A minibinder against ribosome hibernation promoting factor

A histidine on a target helix, beside a tyrosine and a run of basic side chains, marked the site we will be looking at. It belonged to ribosome hibernation promoting factor from Desulfovibrionaceae, and facing it was a minibinder of 64 residues. Every structure here was computed, and every effect on binding came from calculation rather than experiment.

The target sequence was: MNIAFTFKNFEASDHLKKYARRRMEKMGRFFGKASGLEVGVVLTVDKFRHRCEVTIAGEGLHLSASEQSSDMYAAIDLVVDKVEAQIKKHVSRVKEQRRQARNANVDVFTYNLEADPDEEPTVVGTERFAPKPLHLDEALMQLESIGSEFLVFINAETDRVNVVYRRRIGGYAVIDPVL

The starting binder was: MSEADRLVERAEEAVLDIADLVHELIDTGIFSKENQERMKQLAYGLLGAMEKLKKIYKEEKAKQ

Modelled complex:
Amino acid sequence: MNIAFTFKNFEASDHLKKYARRRMEKMGRFFGKASGLEVGVVLTVDKFRHRCEVTIAGEGLHLSASEQSSDMYAAIDLVVDKVEAQIKKHVSRVKEQRRQARNANVDVFTYNLEADPDEEPTVVGTERFAPKPLHLDEALMQLESIGSEFLVFINAETDRVNVVYRRRIGGYAVIDPVL
Amino acid sequence: MSEADRLVERAEEAVLDIADLVHELIDTGIFSKENQERMKQLAYGLLGAMEKLKKIYKEEKAKQ
């Protein structure tokens, strides 16, 4: 886990830096592979307001939190509490999704197209796009709205690329690749 | 490293360890929310006092 501090509008004491680092490092125990994470911590003083902003990125995770208080130590603690709650929620949702996927009865439909038996399938084009972070229900609504066969998005709850599509037999299916 | 340097460093580590233990105690869940906040405020007071102690020490060293 790599922690980078930025201090805005004040000169941070060594003691404050040590406290902030210890809190961020202990927060890291909730991550499976904390060594691959980048943690950005911005501490700001604006008059009497002390703000702590934390961004965590890497290993398929992107979290951010911000809190302010009249005491910088309190602002740090509030942000840590907020991030820990987000981590616990993220981990619980990943476990539930993996358990559901393992237990899902996936009907694989083979779409039968009349094809010339002498032709082999080929790639006729490549498309590139930037998938957006969406919750699953938002992704379903967008799939309905745009009328596409499928929608590729970043699942905002897992930070993994998912694909949603309408099943030929009714309902929707989610493809959740897990490496 | 002088003996005073080592003692100030030990004092700081003890204060940081106490703050860690306060958070661990809160995480046990046995304290009410009101008392959890009181415990946090005590920890912040101790952290602030340690910061002042380090400032005083650095000022005294600079005179030598």

That histidine was the target's His15, and both binder helices touched it. The first helix ran along the target's Lys18, Tyr19, Arg22 and Lys26, while the second reached its Ser13, Tyr73, Ala74 and Asp77. A script chose the substitutions, all in the binder, and each mutant was compared with the template, meaning the best design up to that point.

Mutant 1. Were Glu51 to Tyr adopted, the target was predicted to be held more weakly. The glutamate, on the second helix, had hydrogen-bonded to the target's Ser13 and Tyr73. The mutant had no reliable pose, so we can only suppose that a bulky ring suited this polar spot poorly. The template stayed.

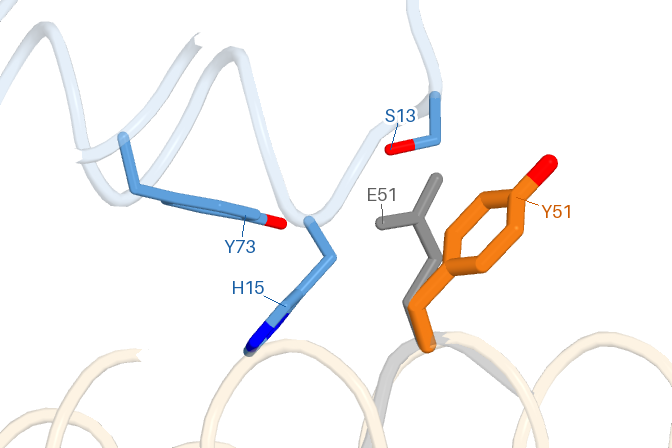
Glu51 to Tyr, laid onto the earlier pose near the target's Ser13, His15 and Tyr73, with the old side chain gray, the new one orange and target residues blue. Throughout, dashed lines are the polar contacts of just the one model drawn; some don't hold up in repeat predictions, and the text doesn't count them.

Mutant 2. For the Glu12 to Tyr variant, the computed strength of binding shrank. This first-helix glutamate had hydrogen-bonded to the target's His15, formed a salt bridge with its Lys18 and rested against both. Tyrosine kept only the packing on His15. The binder's Glu9 and Glu13 took up Lys18, but its Leu47 and Glu51 lost hydrogen bonds, so the disturbance apparently spread to the other helix.

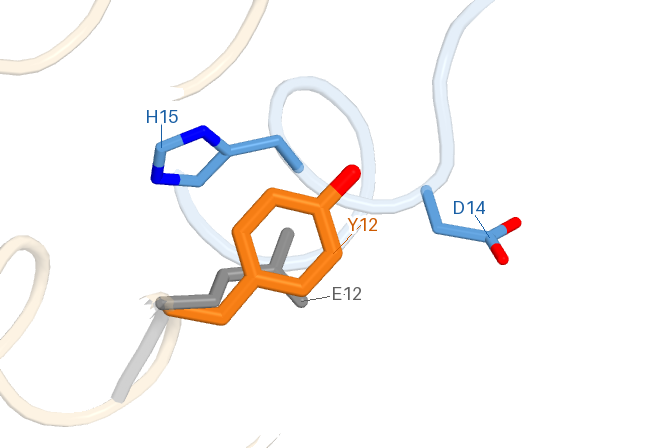
Glu12 to Tyr near the target's Asp14 and His15, with the old binder laid onto the new pose.

Mutant 3. Predicted binding after Met50 to Gln was about the same. Both side chains lay against the target's His15 from the second helix. Around them, the binder's Leu16 and Leu47 lost touch with that histidine, while Glu13 and Lys54 gained salt bridges. The position seemed to tolerate a polar residue of similar length, but methionine stayed.

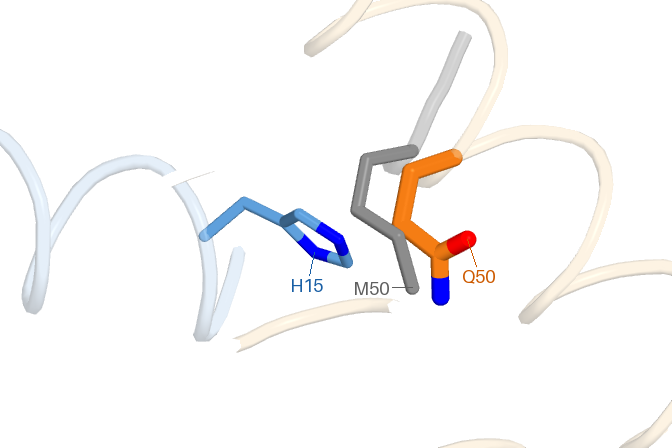
Met50 to Gln beside the target's His15.

Mutant 4. Should the binder carry Leu47 to Tyr, its modelled affinity would fall steeply. The leucine, on the second helix, had nestled among the target's His15, Tyr19 and Tyr73, with a backbone hydrogen bond to His15. The mutant could not be placed with confidence. A space already lined by three rings may have had no room for another.

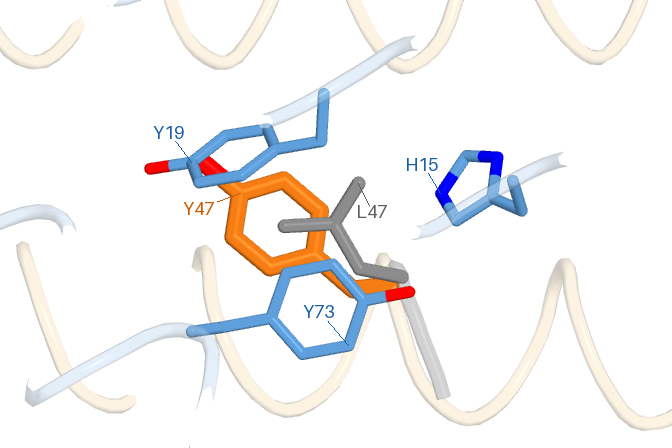
Leu47 to Tyr among the target's His15, Tyr19 and Tyr73.

Mutant 5. The Asp20 to Glu variant was predicted to engage the target about as strongly as the template did. The first-helix aspartate had paired with the target's Arg22 and leaned on its Lys26. The longer glutamate formed salt bridges with both, and the binder's Glu24 also reached Lys26. Such pairs often earn little when they must compete with water, which may explain the result. Aspartate was retained.

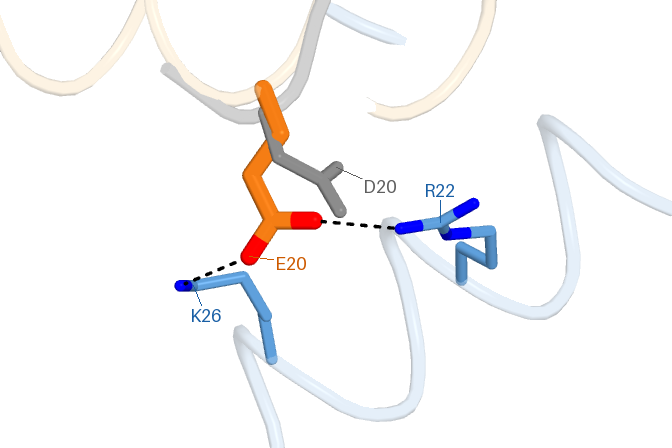
Asp20 to Glu with the target's Arg22 and Lys26.

Mutant 6. Let's talk about Ser2 to Thr. It left computed binding essentially unchanged. Neither residue, in the loop at the binder's start, made lasting contact with the target, so the extra methyl group presumably had nothing to act on. Serine stayed.

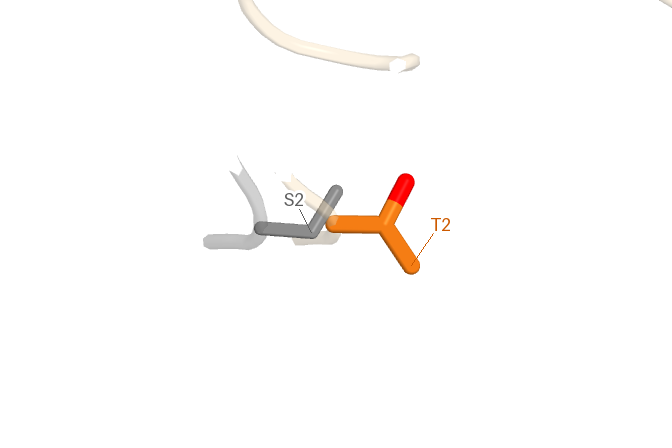
Ser2 to Thr, with no target residue close enough to be drawn.

Mutant 7. With Leu16 to Tyr adopted, the target was expected to be held far more weakly. The binder's leucine had sat on the first helix against the target's His15, Lys18, Tyr19 and Arg22, where rings and the hydrocarbon stems of basic residues offered a nonpolar surface. No dependable pose emerged for tyrosine, leaving open whether its ring or its hydroxyl was the trouble.

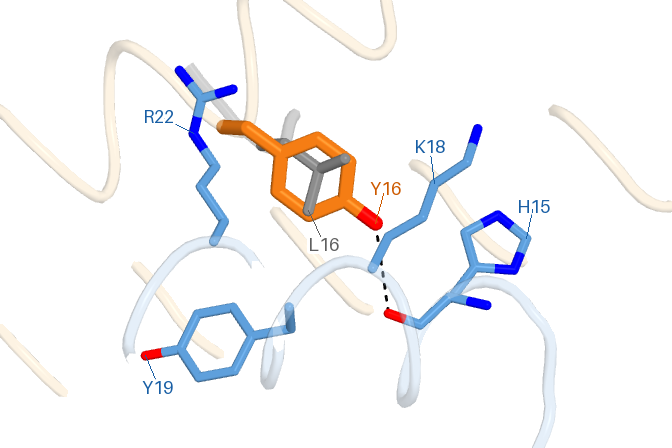
Leu16 to Tyr with the target's His15, Lys18, Tyr19 and Arg22.

Mutant 8. For the His23 to Glu variant, the predicted strength of binding shrank sharply. This first-helix histidine had hydrogen-bonded to the target's Tyr19 and Asp77 and packed against its Arg23 and Asp77. The mutant's position on the target was uncertain. Plausibly, trading a hydrogen-bond donor for a negative charge beside Asp77 turned attraction into repulsion.

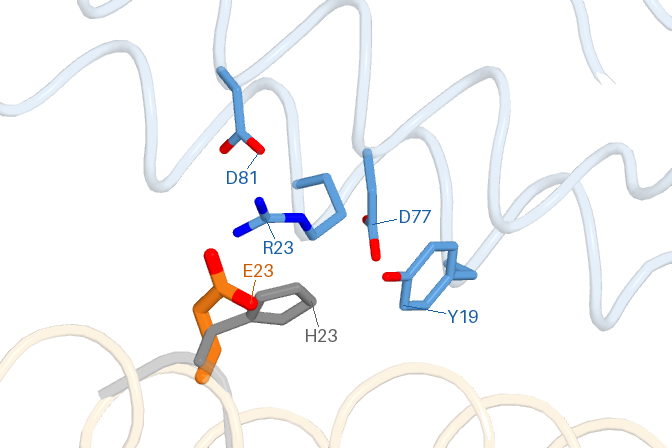
His23 to Glu, laid onto the earlier pose near the target's Tyr19, Arg23, Asp77 and Asp81.

Mutant 9. Modelled binding after Tyr44 to Leu was much the same. From the second helix, tyrosine had covered the target's Tyr73, Ala74 and Asp77 and hydrogen-bonded to the last. Leucine gave up Asp77 but kept the other two, suggesting that nonpolar contact could sustain this position without the hydrogen bond. The template was still the starting design.

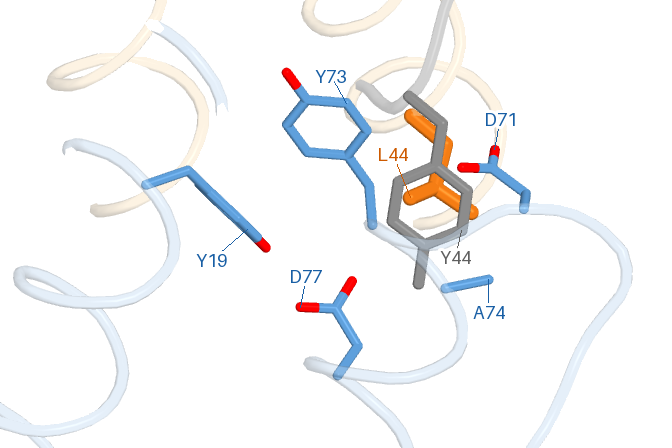
Tyr44 to Leu near the target's Tyr73, Ala74 and Asp77.

Mutant 10. When the binder carried Asp27 to Glu, its predicted affinity rose. Both acids, on the first helix, formed a salt bridge with the target's Arg29, and glutamate also came near the like charge of its Glu84. Elsewhere, packing on the target's His15 passed from the binder's Leu47 to its Glu51. These contacts did not clearly explain the gain. This mutant became the template.

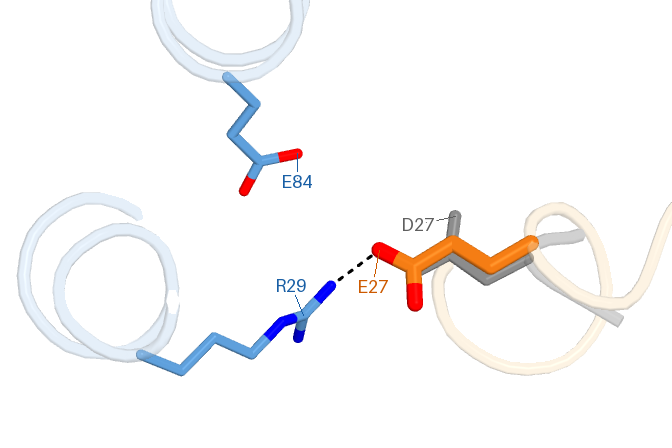
Asp27 to Glu with the target's Arg29 and Glu84.

Mutant 11. The Tyr44 to Trp variant engaged the target more strongly than the template did, according to the calculation. Tryptophan kept the packing on the target's Tyr73, Ala74 and Asp77, along with the hydrogen bond to Asp77. Since leucine had merely matched tyrosine, the broader ring probably helped by covering the same patch more fully. Trp44 joined Glu27 in the template.

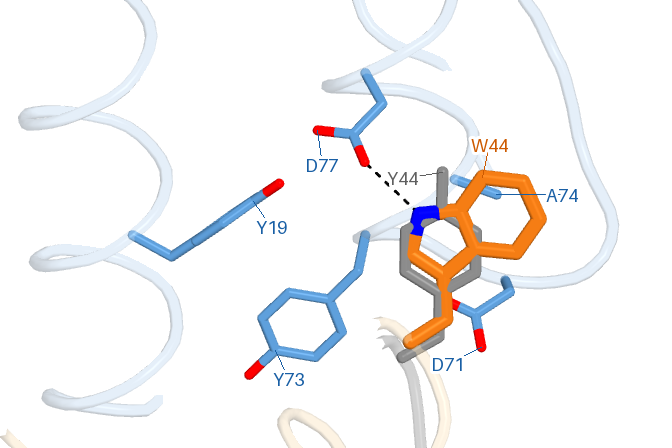
Tyr44 to Trp near the target's Tyr73, Ala74 and Asp77.

Mutant 12. Now let's talk about Glu51 to Asn. It hurt predicted binding. In this template the glutamate hydrogen-bonded to the target's Ser13 and lay against its Ser13, His15 and Tyr73. Asparagine kept the hydrogen bond but packed only on His15. With tyrosine also having fared worse, the position seemed to favor a long, flexible polar chain, and glutamate stayed.

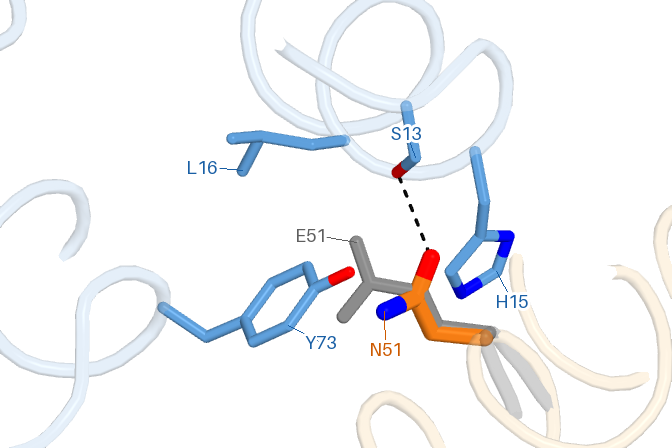
Glu51 to Asn near the target's Ser13, His15 and Tyr73.

Mutant 13. Were Glu12 to Asp adopted, the model had the target held more weakly. Aspartate preserved the hydrogen bond to the target's His15 and the salt bridge to its Lys18, and like glutamate it sat near the target's negative Asp14. What it lost was the packing on His15 and Lys18, and new salt bridges from the binder's Glu9 and Glu13 did not make up the difference. Length evidently mattered as well as charge.

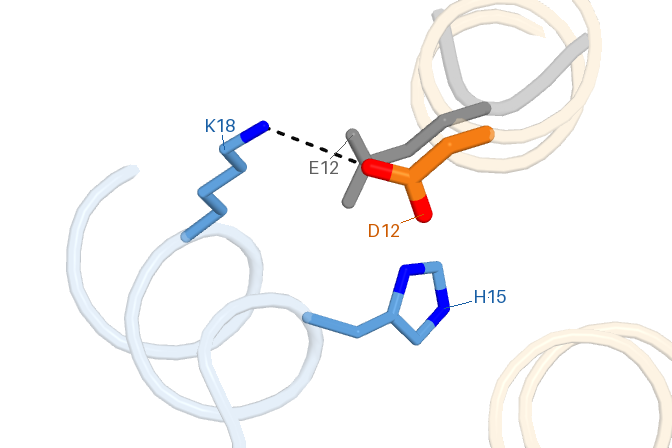
Glu12 to Asp with the target's His15 and Lys18.

Mutant 14. For the Leu47 to Val variant, the computed strength of binding dropped a long way. Yet valine kept the backbone hydrogen bond to the target's His15 and the packing on its Tyr19 and Tyr73, and even added packing on His15. The contacts therefore did not account for the loss. Valine is shorter and less comfortable in a helix, and either could have contributed.

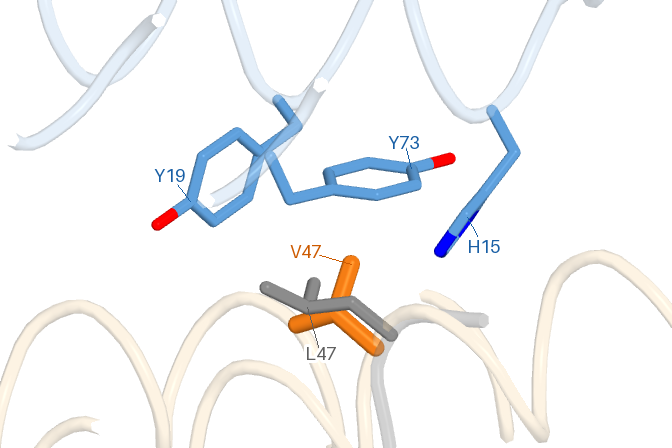
Leu47 to Val among the target's His15, Tyr19 and Tyr73.

Mutant 15. Predicted binding after Leu47 to Phe was far weaker. Leucine had fitted against the target's Tyr19 and Tyr73, whereas the phenylalanine mutant found no trustworthy pose. Tyrosine's earlier loss here thus could hardly be blamed on its hydroxyl alone. With both larger and smaller residues faring badly, the space appeared to need leucine's particular shape.

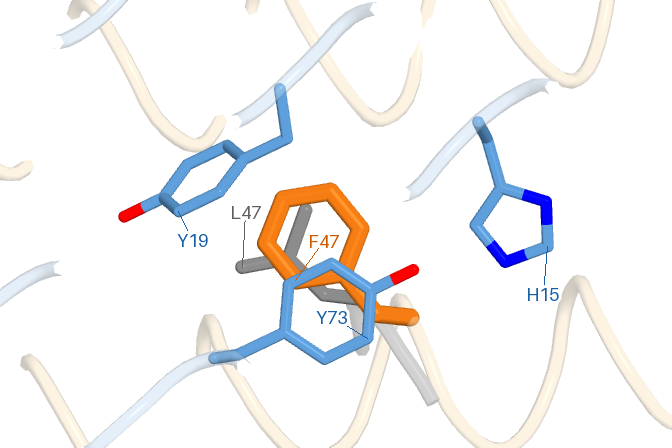
Leu47 to Phe among the target's His15, Tyr19 and Tyr73.

Mutant 16. Should the binder carry Glu12 to Val, its expected affinity would fall a great deal. No convincing pose was obtained, but valine could supply neither glutamate's hydrogen bond to the target's His15 nor its salt bridge to Lys18. Taken with tyrosine and aspartate, this suggested a need for both negative charge and reach. Glutamate remained.

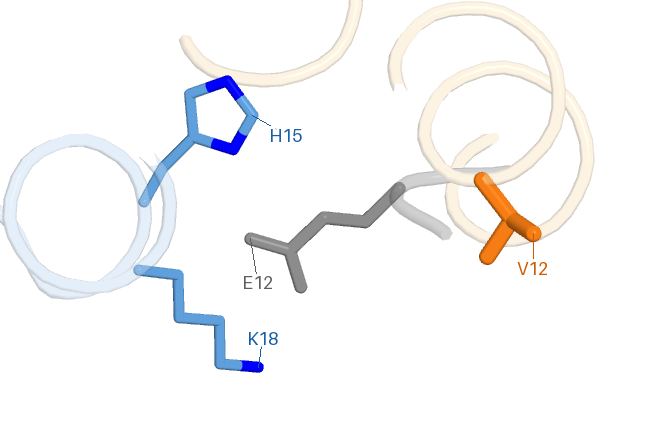
Glu12 to Val, laid onto the earlier pose near the target's His15 and Lys18.

Mutant 17. The Lys54 to His variant was predicted to engage the target less strongly than the template did. The second-helix lysine had formed a salt bridge with the target's Asp14, despite lying near its positive Lys18. Histidine, shorter and mostly neutral, made no persistent contact. The binder's Lys58 paired with Asp14 instead, apparently without compensating, and Lys54 was kept.

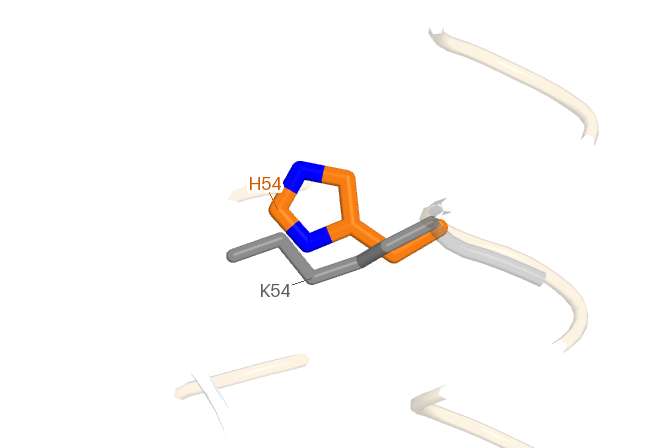
Lys54 to His, with the old binder laid onto the new pose and no target residue close enough to be drawn.

Mutant 18. Let's talk about Leu16 to Phe. It helped binding in the prediction. Phenylalanine touched the same target residues as leucine, His15, Lys18, Tyr19 and Arg22, while the binder's Glu12 lost its packing on Lys18. The flat ring probably filled this surface better. Tyrosine's large loss here then pointed to the hydroxyl rather than the ring, although it had been tried on an earlier template. Phe16 was carried forward.

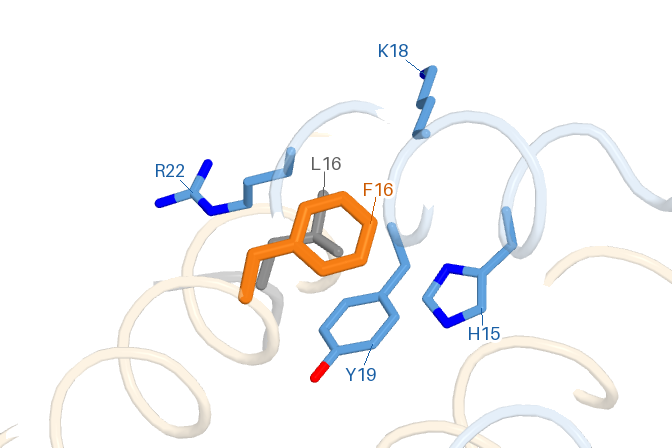
Leu16 to Phe with the target's His15, Lys18, Tyr19 and Arg22.

The best design overall combined Asp27 to Glu, Tyr44 to Trp and Leu16 to Phe. It was predicted to bind far better than the starting binder, with a confidently modelled interface.

Its sequence was: MSEADRLVERAEEAVFDIADLVHELIETGIFSKENQERMKQLAWGLLGAMEKLKKIYKEEKAKQ

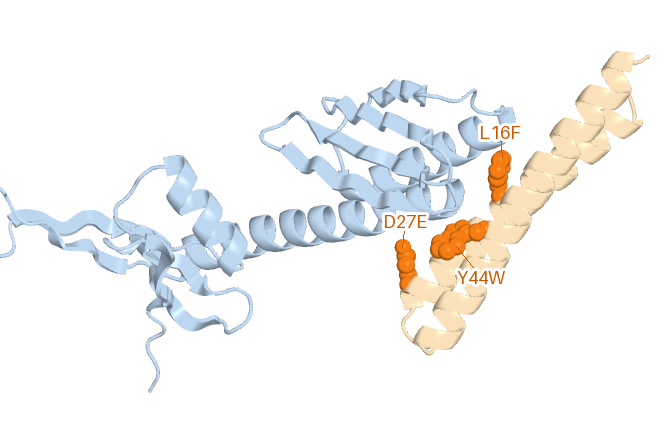
The whole final complex, with the target pale blue, the binder pale orange and the side chains that differ from the start as orange spheres.

So what did this target want from a binder? The predictions favored well-fitted nonpolar side chains around its His15, Tyr19 and Tyr73: phenylalanine at binder position 16, leucine at 47 and tryptophan at 44. Around these they favored specific polar partners, namely Glu12 for the target's His15 and Lys18, His23 for its Tyr19 and Asp77, Glu51 for its Ser13 and Tyr73, and Lys54 for its Asp14. Binder acids at 13, 17 and 20 paired with the target's Arg22, and either acid served at 20. Glutamate was preferred at 27, though its salt bridge to the target's Arg29 was absent from the final model. Binder positions 2 and 50 tolerated the conservative changes tried.

The predictions argued against tyrosine at binder position 16, an aromatic ring or valine at 47, an acid at 23, and shorter side chains at 12, 51 and 54, as well as tyrosine at 12 or 51. Throughout, extra salt bridges were no guarantee of a gain, and the fit of a side chain seemed to count for more.